The target was an antibiotic biosynthesis monooxygenase family protein from Deinococcus, with the sequence: MYARVVMVMIRQGKTEGTVEIFQDALIPVLREQAGFRGARLLTDANSGKGLMITLWESEAQMRANEASGFFREQLARFAPVLSAPPSAEHYEVSVSV

The starting binder was a nanobody (VHH), numbered sequentially along its chain: QVQLQESGGGLVQAGGSLRLSCAASGRVANADAMAWFRQTPGKEREFVAAIIKSRGITLYADSVKGRLTISRGNAKNTVSLQMNVLKPDDTAVYYCAADHSTPSRLTFYWGQGTQVTVSS

The two are predicted to dock like this:
Amino acid sequence: MYARVVMVMIRQGKTEGTVEIFQDALIPVLREQAGFRGARLLTDANSGKGLMITLWESEAQMRANEASGFFREQLARFAPVLSAPPSAEHYEVSVSV
Amino acid sequence: QVQLQESGGGLVQAGGSLRLSCAASGRVANADAMAWFRQTPGKEREFVAAIIKSRGITLYADSVKGRLTISRGNAKNTVSLQMNVLKPDDTAVYYCAADHSTPSRLTFYWGQGTQVTVSS
Repeated sequence: MYARVVMVMIRQGKTEGTVEIFQDALIPVLREQAGFRGARLLTDANSGKGLMITLWESEAQMRANEASGFFREQLARFAPVLSAPPSAEHYEVSVSV
Repeated sequence: QVQLQESGGGLVQAGGSLRLSCAASGRVANADAMAWFRQTPGKEREFVAAIIKSRGITLYADSVKGRLTISRGNAKNTVSLQMNVLKPDDTAVYYCAADHSTPSRLTFYWGQGTQVTVSS
């Protein structure tokens, strides 16, 4: 199982709006993606920092999702609630409970 | 070396137009996503517009929709921001951003910015 971890900076007062976009717009289209296994959104209202975590059955499926441009398109839809462009890193999930 | 060169900023009267340009080279020469952000002193940077070349998609902040247009420039690895019906509230430093992708990460790089000043 692999994870894509997106680091974001959320504009002041936009944490709730970011949660709504993630829940209502992003998750439904993620469920249609091959190999999608789950997602987490972590937020800290004090710092404005957030982590958008998507879980994938295989590294290949995660990379195919990224290479298609789907991921960049979805990130761009968050841009109005962000104070900076996001960054993303990839991890193998070594332990899951 | 990463190079993002913004140009086209300046002073303009309200209701006027400007065209900004950004050229990407080095690590961002083949960027798929390019974007404009702007910042006024004492405020957070805010999103203006983005283009995703692989998807053929453009996106805009609500505050600029219908007035500003992002498009590919004439030269490869450039984008333009056509700014029409400018308002004093559009006064800001405009920053170009472009992505760089490796197998393990995606990062955005910033230009130095170009000043746009709209006088009433």

All structures and binding effects described here were computed, and they remain predictions until tested by experiment.

## Mutant 1: D32N and L106Q

The starting nanobody served as the first template, the best design so far. Its D32, in CDR1, formed a salt bridge with target R72, while L106, in CDR3, made a backbone hydrogen bond with target A88. When D32N and L106Q were introduced, the predicted verdict was severe impairment. No reliable complex could be modelled, and the separate costs of removing a charge and adding a polar amide remained unknown.

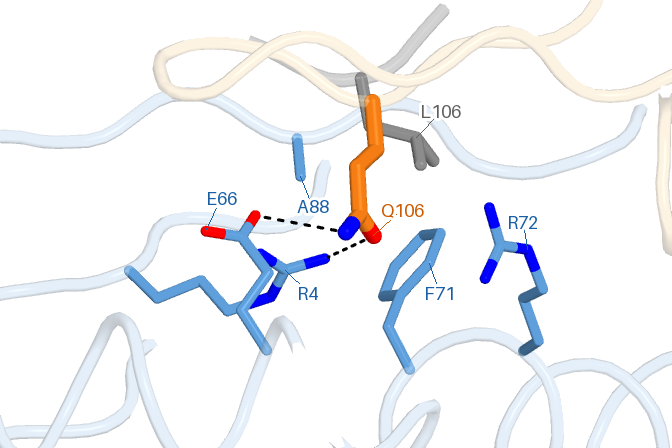
L106Q near target R4, E66, F71, R72 and A88, with the old side chain gray, the new one orange and target residues blue. The close-ups each come from a single predicted structure, whose polar contacts are dashed; some don't hold up in repeat predictions, and the text doesn't count them.

## Mutant 2: T102V

T102V replaced a hydroxyl with a methyl group at a CDR3 position that had no persistent target contact. In the predictions, this mutant looked neither better nor worse than the template, which was retained. Valine also stayed clear of the target, suggesting that the hydroxyl contributed little.

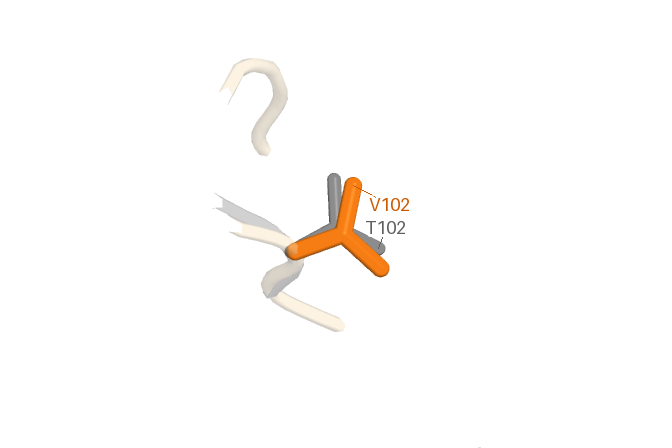
T102V, with no target residue near enough to be drawn.

## Mutant 3: P103Q and F108T

In CDR3, the backbone of P103 hydrogen-bonded to target R63 and H90, and F108 rested against target P85. With P103Q and F108T, the binder ended up with far worse predicted binding and no dependable placement on the target. Loss of proline's rigidity or of the aromatic surface could have been responsible, and neither edit was kept.

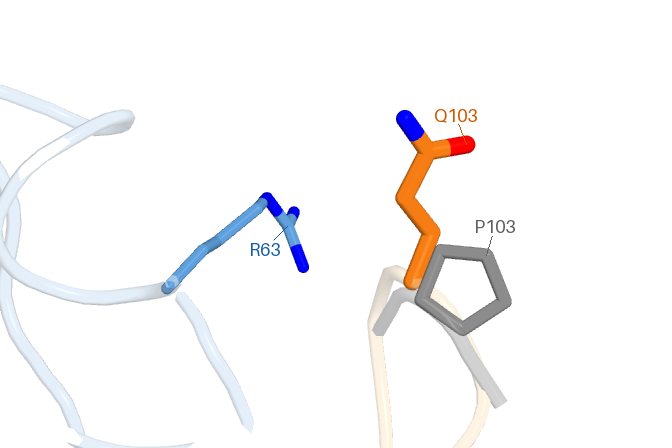
P103Q beside target R63.

## Mutant 4: I52E and R105H

I52, in CDR2, lay against target R72, and R105, in CDR3, formed a salt bridge with target E89. Introducing I52E and R105H sharply decreased the predicted affinity, and both were discarded. No convincing bound structure emerged. The glutamate may have been costly to bury even near an arginine, while the shorter, mostly neutral histidine may have been a poor partner for target E89.

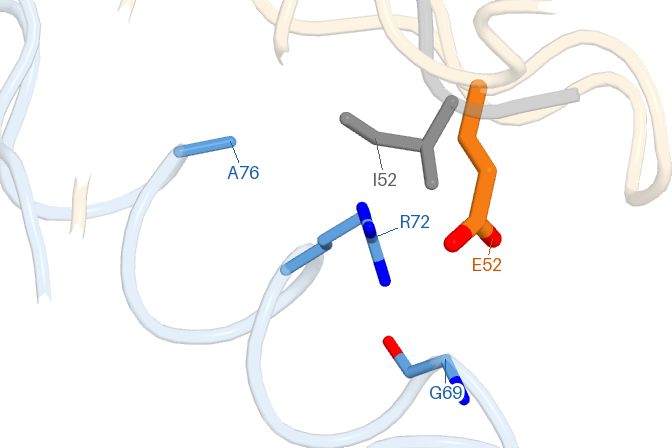
I52E laid onto the template's pose, with target G69, R72 and A76.

## Mutant 5: F108L

F108L alone removed the CDR3 ring that touched target P85. Once it was introduced, the computed verdict was a large impairment, and the template stood. The binder's position became uncertain, which suggested that, in this background, a smaller hydrophobic side chain could not replace the flat aromatic face against the proline.

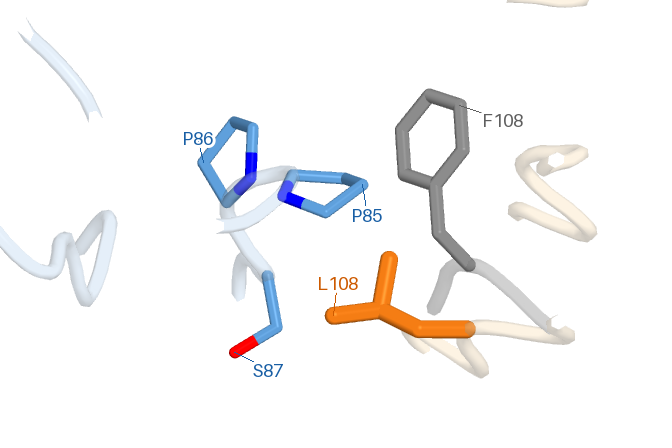
F108L laid onto the template's pose, with target P85, P86 and S87.

## Mutant 6: S101G

S101G removed a CDR3 side chain that only grazed target E66 and R72. The mutant looked like a worse binder in the predictions and was dropped. Glycine made no lasting contact; binder D32 and I52 lost their packing against target R72, and the P103 backbone lost its bond to target R63. New contacts, from binder T102 to target R72 and from binder L106 to target P86 and S87, apparently did not compensate. Added flexibility probably let the loop shift.

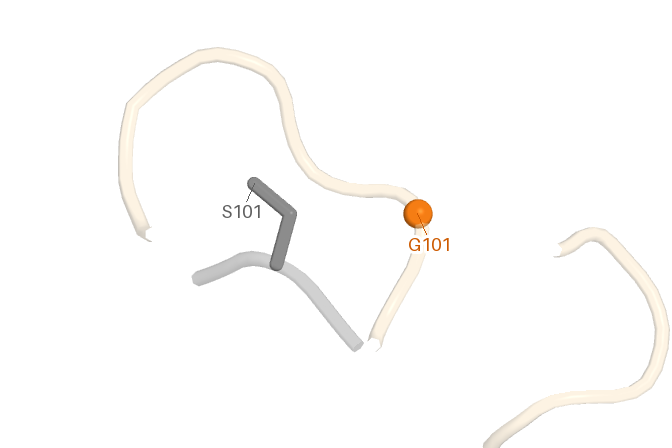
S101G, with the old binder laid onto the new pose and no target residue near enough to be drawn.

## Mutant 7: L106Y and F108Y

Binder L106 held target A88 through its backbone, and binder F108 contacted target P85. As for L106Y and F108Y together, the binder was expected to bind about as well as before, so the template remained. Y106 kept the backbone bond and added packing against target F71, R72, L75 and A88, while Y108 preserved the proline contact. There was evidently room for a ring at 106, although the extra contacts did not explain the unchanged outcome.

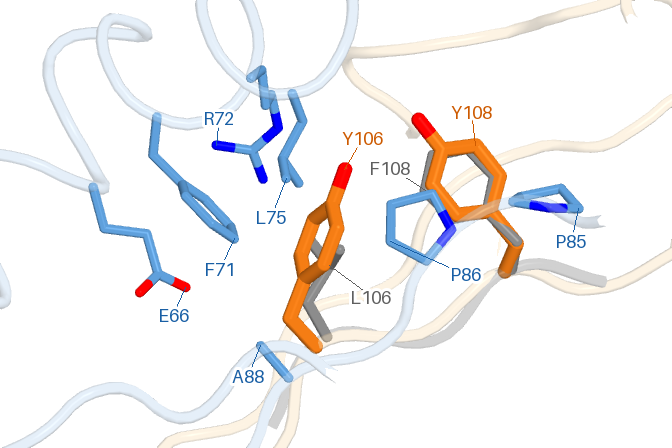
L106Y and F108Y among target E66, F71, R72, L75, P85, P86 and A88.

## Mutant 8: L106V

L106V shortened the CDR3 residue paired with target A88. Introducing it left the modelled affinity essentially unchanged, and it was not adopted. Valine retained the backbone bond and touched target F71. The salt bridges from binder D32 to target R72 and from binder E46 to target R11 disappeared, implying that neither was indispensable.

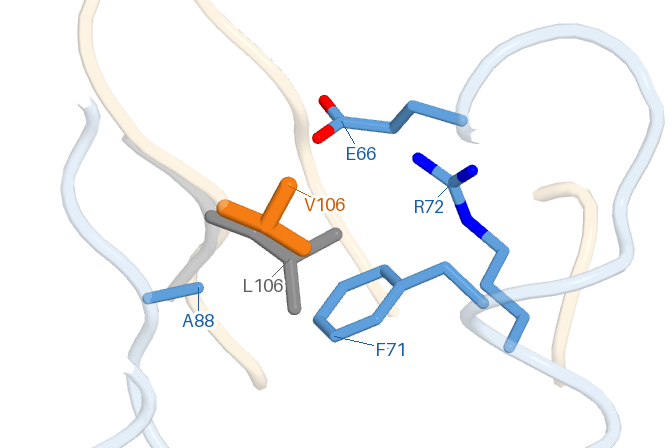
L106V with target E66, F71, R72 and A88.

## Mutant 9: R55A and P103A

R55, in CDR2, bonded to the backbone of target S68, touched G69 and formed a salt bridge with E73; binder P103 bonded to target R63 and H90. When R55A and P103A were introduced, the predicted verdict was no real change, and the template was kept. A55 only brushed target E73, whereas A103 retained both backbone bonds. The arginine therefore seemed dispensable, unless the second edit offset its loss.

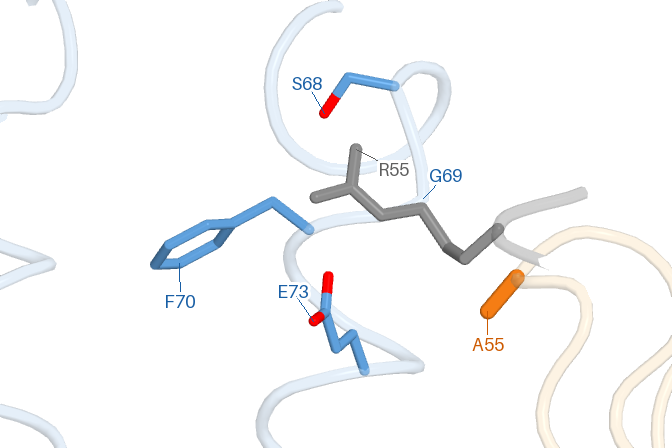
R55A with target S68, G69, F70 and E73.

## Mutant 10: R105W

R105W put a bulky, neutral ring in place of the CDR3 arginine that lay along target E89 and paired with its charge. This mutant looked like a far worse binder in the calculations and was rejected. It could not be placed reliably, perhaps because a rigid indole suited this acidic stretch of strand less well than a flexible, positive side chain.

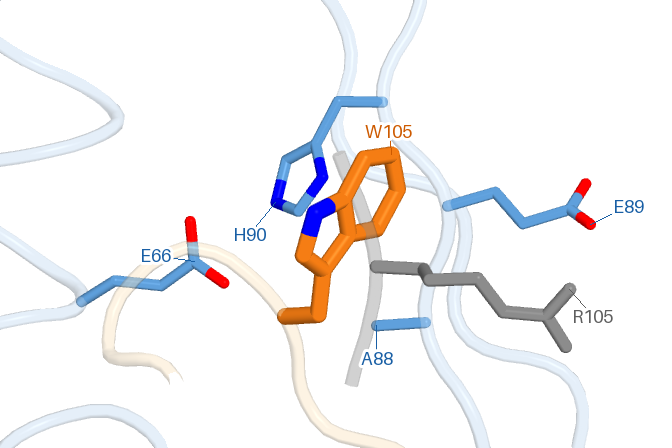
R105W with target E66, A88, E89 and H90.

## Mutant 11: V28A

V28, in CDR1, had no sustained contact with the target. With V28A, the binder ended up with about the same predicted binding, and the edit was not carried forward. Alanine was equally uninvolved, consistent with a position outside the interface.

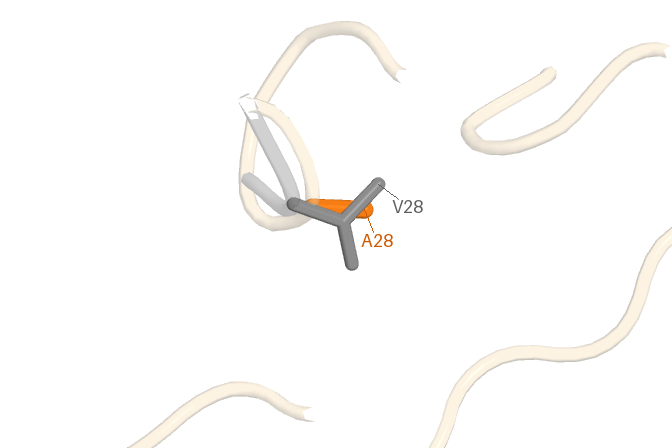
V28A, with no target residue close enough to be shown.

## Mutant 12: L106I

L106I moved the side-chain branch of the residue bonded to target A88. Introducing it left the computed affinity much as it was, and the template stayed. Isoleucine kept the backbone bond and touched target E66 and F71, while binder D32 again lost its salt bridge. Like valine, it probably offered too little new surface to matter.

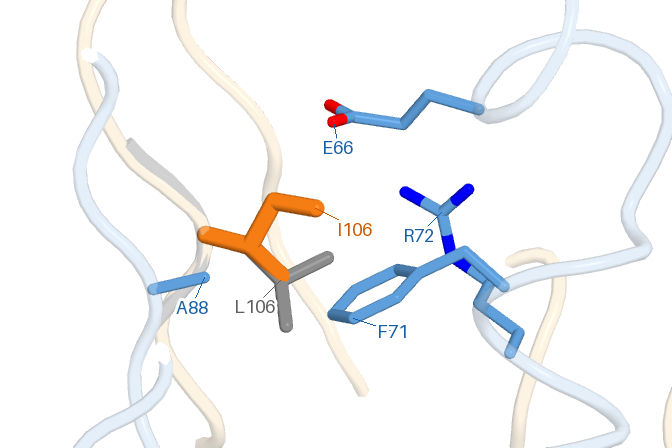
L106I with target E66, F71, R72 and A88.

## Mutant 13: I57T and P103K

I57, in CDR2, presented a hydrophobic side chain to target E73, and binder P103 bonded through its backbone to target R63 and H90. When I57T and P103K were introduced, the predicted verdict was improvement, and this mutant became the template. T57 kept the packing and added a hydrogen bond to target E73, while K103 preserved the backbone bonds. Binder A33 and L106 gained contact with target R72, although binder D32 and E46 lost their salt bridges. A hydroxyl plausibly suited the carboxylate better than isoleucine had, but neither edit was tested alone.

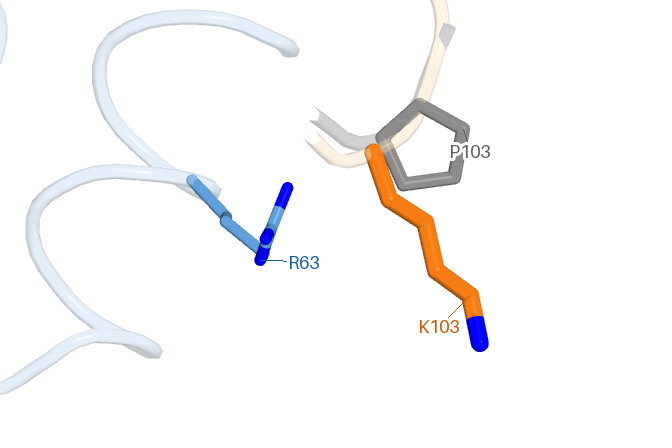
P103K beside target R63.

## Mutant 14: L106W

In the new template, L106 touched target F71 and R72 besides bonding to A88. The L106W mutant looked like a better binder in the predictions and replaced the template. Tryptophan retained those contacts and also packed against target L75, P86, S87 and A88, and binder D32 regained its salt bridge. The broad indole probably filled the space between the target's helix and strand more completely than leucine could.

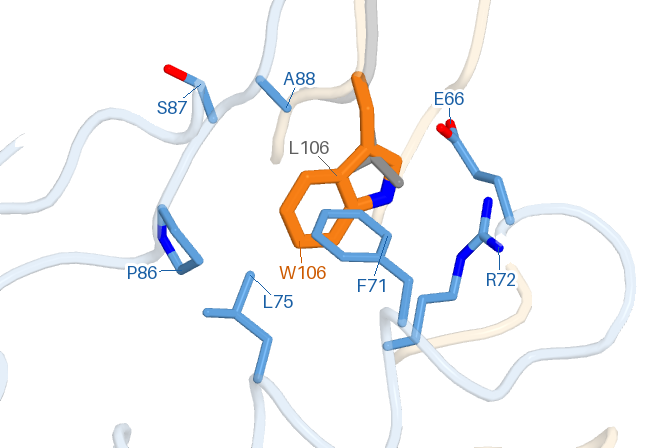
L106W among target E66, F71, R72, L75, P86, S87 and A88.

## Mutant 15: L59I and F108L

L59, in CDR2, rested on target A76, and binder F108 on target P85. As for L59I and F108L, the binder ended up with better predicted binding, and both entered the template. I59 reached target A76, R77 and P80, whereas L108 only skimmed target P85 and P86. Wider packing along the helix may have helped, although the edits were not separated. F108L had been highly damaging in mutant 5, so its effect seemed to depend on context, possibly on W106 now anchoring CDR3.

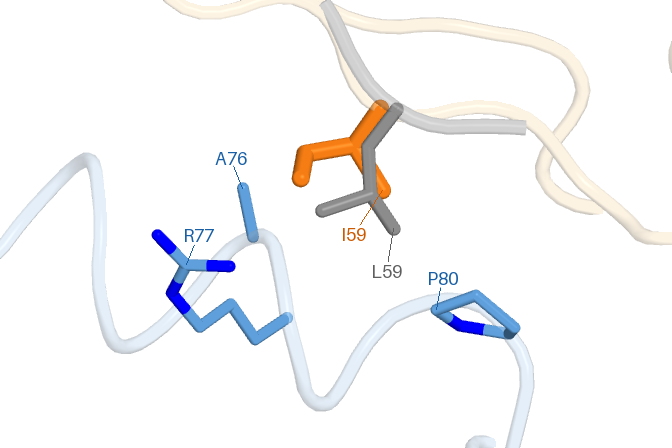
L59I with target A76, R77 and P80.

## Mutant 16: R55G and K103G

Binder R55 touched target G69 and formed a salt bridge with E73, while binder K103 lay against target R63 and made backbone bonds to R63 and H90. Introducing R55G and K103G greatly decreased the expected affinity, so the template was retained. No trustworthy complex resulted. Because alanines had been tolerated at both positions in an earlier template, excess loop flexibility seemed a likelier cause than lost charge.

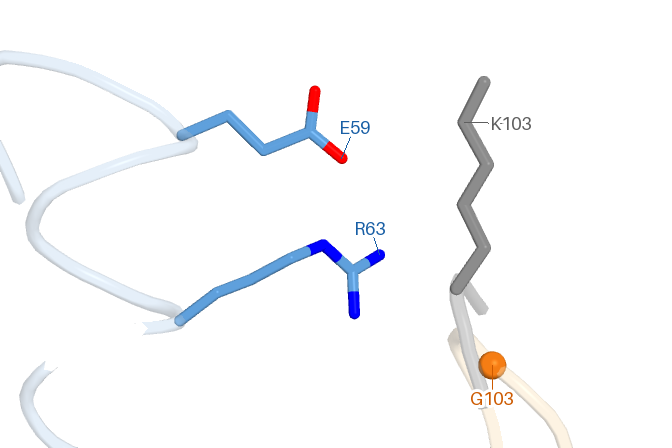
K103G with target E59 and R63.

## Mutant 17: R55K and S101G

Binder R55 paired with target E73, and binder S101 by now hydrogen-bonded to target E66 and R72. When R55K and S101G were introduced, the modelled verdict was severe impairment, and neither was kept. The binding arrangement could no longer be resolved. Lysine conserved the charge and S101G had already been unfavorable alone, which pointed toward the glycine without excluding a contribution from R55K.

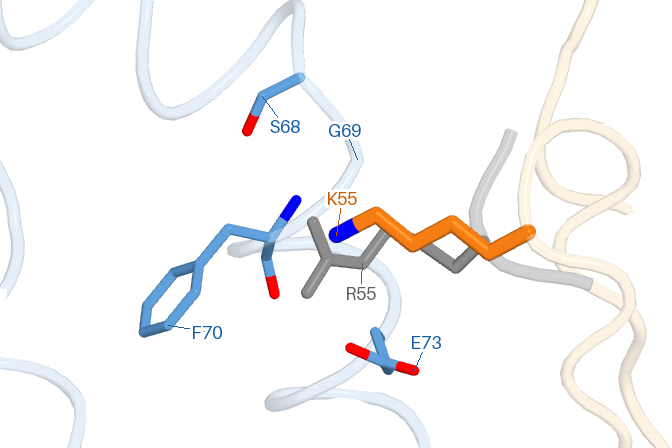
R55K laid onto the template's pose, with target S68, G69, F70 and E73.

## Mutant 18: T57N and S104R

Binder T57 hydrogen-bonded to target E73, and S104, in CDR3, paired its backbone with that of target H90. The mutant carrying T57N and S104R looked like a worse binder in the predictions and was set aside. Both new residues preserved these bonds, so local contacts did not explain the decline. Binder F37 lost contact with target P85, binder I59 with target P80 and binder T102 with target R63, hinting at a wider shift.

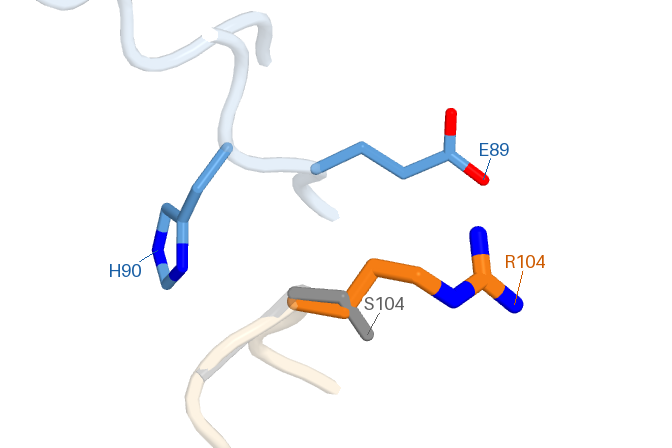
S104R with target E89 and H90.

## The resulting design and the target's preferences

The best design was mutant 15, which carried I57T, L59I, P103K, L106W and F108L. It was predicted to bind far better than the starting nanobody, with a confidently modelled interface.

Its sequence was: QVQLQESGGGLVQAGGSLRLSCAASGRVANADAMAWFRQTPGKEREFVAAIIKSRGTTIYADSVKGRLTISRGNAKNTVSLQMNVLKPDDTAVYYCAADHSTKSRWTLYWGQGTQVTVSS

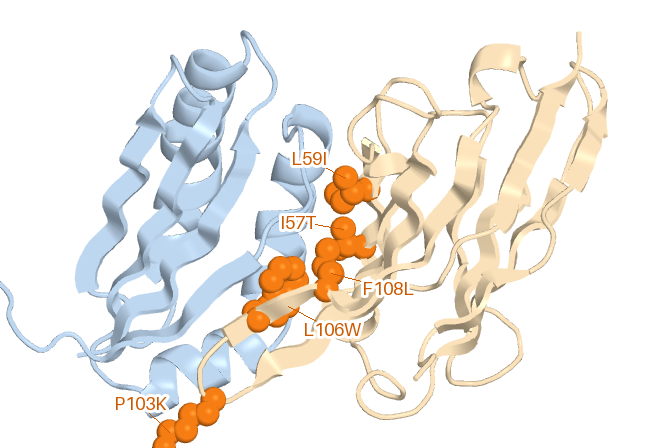
The whole final complex, with the target pale blue, the binder pale orange and side chains that differ from the start as orange spheres.

The predictions favored a CDR3 that paired with the target's strand, through backbone bonds from binder 104 and 106 to target H90 and A88, and placed a large aromatic side chain between that strand and the helix. Tryptophan at 106 was the only single edit to improve predicted binding; valine and isoleucine were merely tolerated. Along the helix, the favored CDR2 offered a small hydrogen-bonding threonine at 57 to target E73 and a branched hydrophobic isoleucine at 59 to target A76, R77 and P80, although each arrived with another edit.

In the best model, target R72 was surrounded by binder D32, A33, I52, the salt-bridging D99 and the hydrogen-bonding S101. Binder R105 lay along target E89, and the framework aromatics F37, F47 and W110 covered target A79, P80 and P85. Binder position 103 worked mainly through its backbone and accepted proline, alanine or lysine.

The predictions disfavored glycine at binder 101, tryptophan at 105 and, in the starting background, leucine at 108. On the weaker evidence of paired edits, they also argued against glycines at 55 and 103, glutamate at 52 with histidine at 105, and asparagine at 32 with glutamine at 106.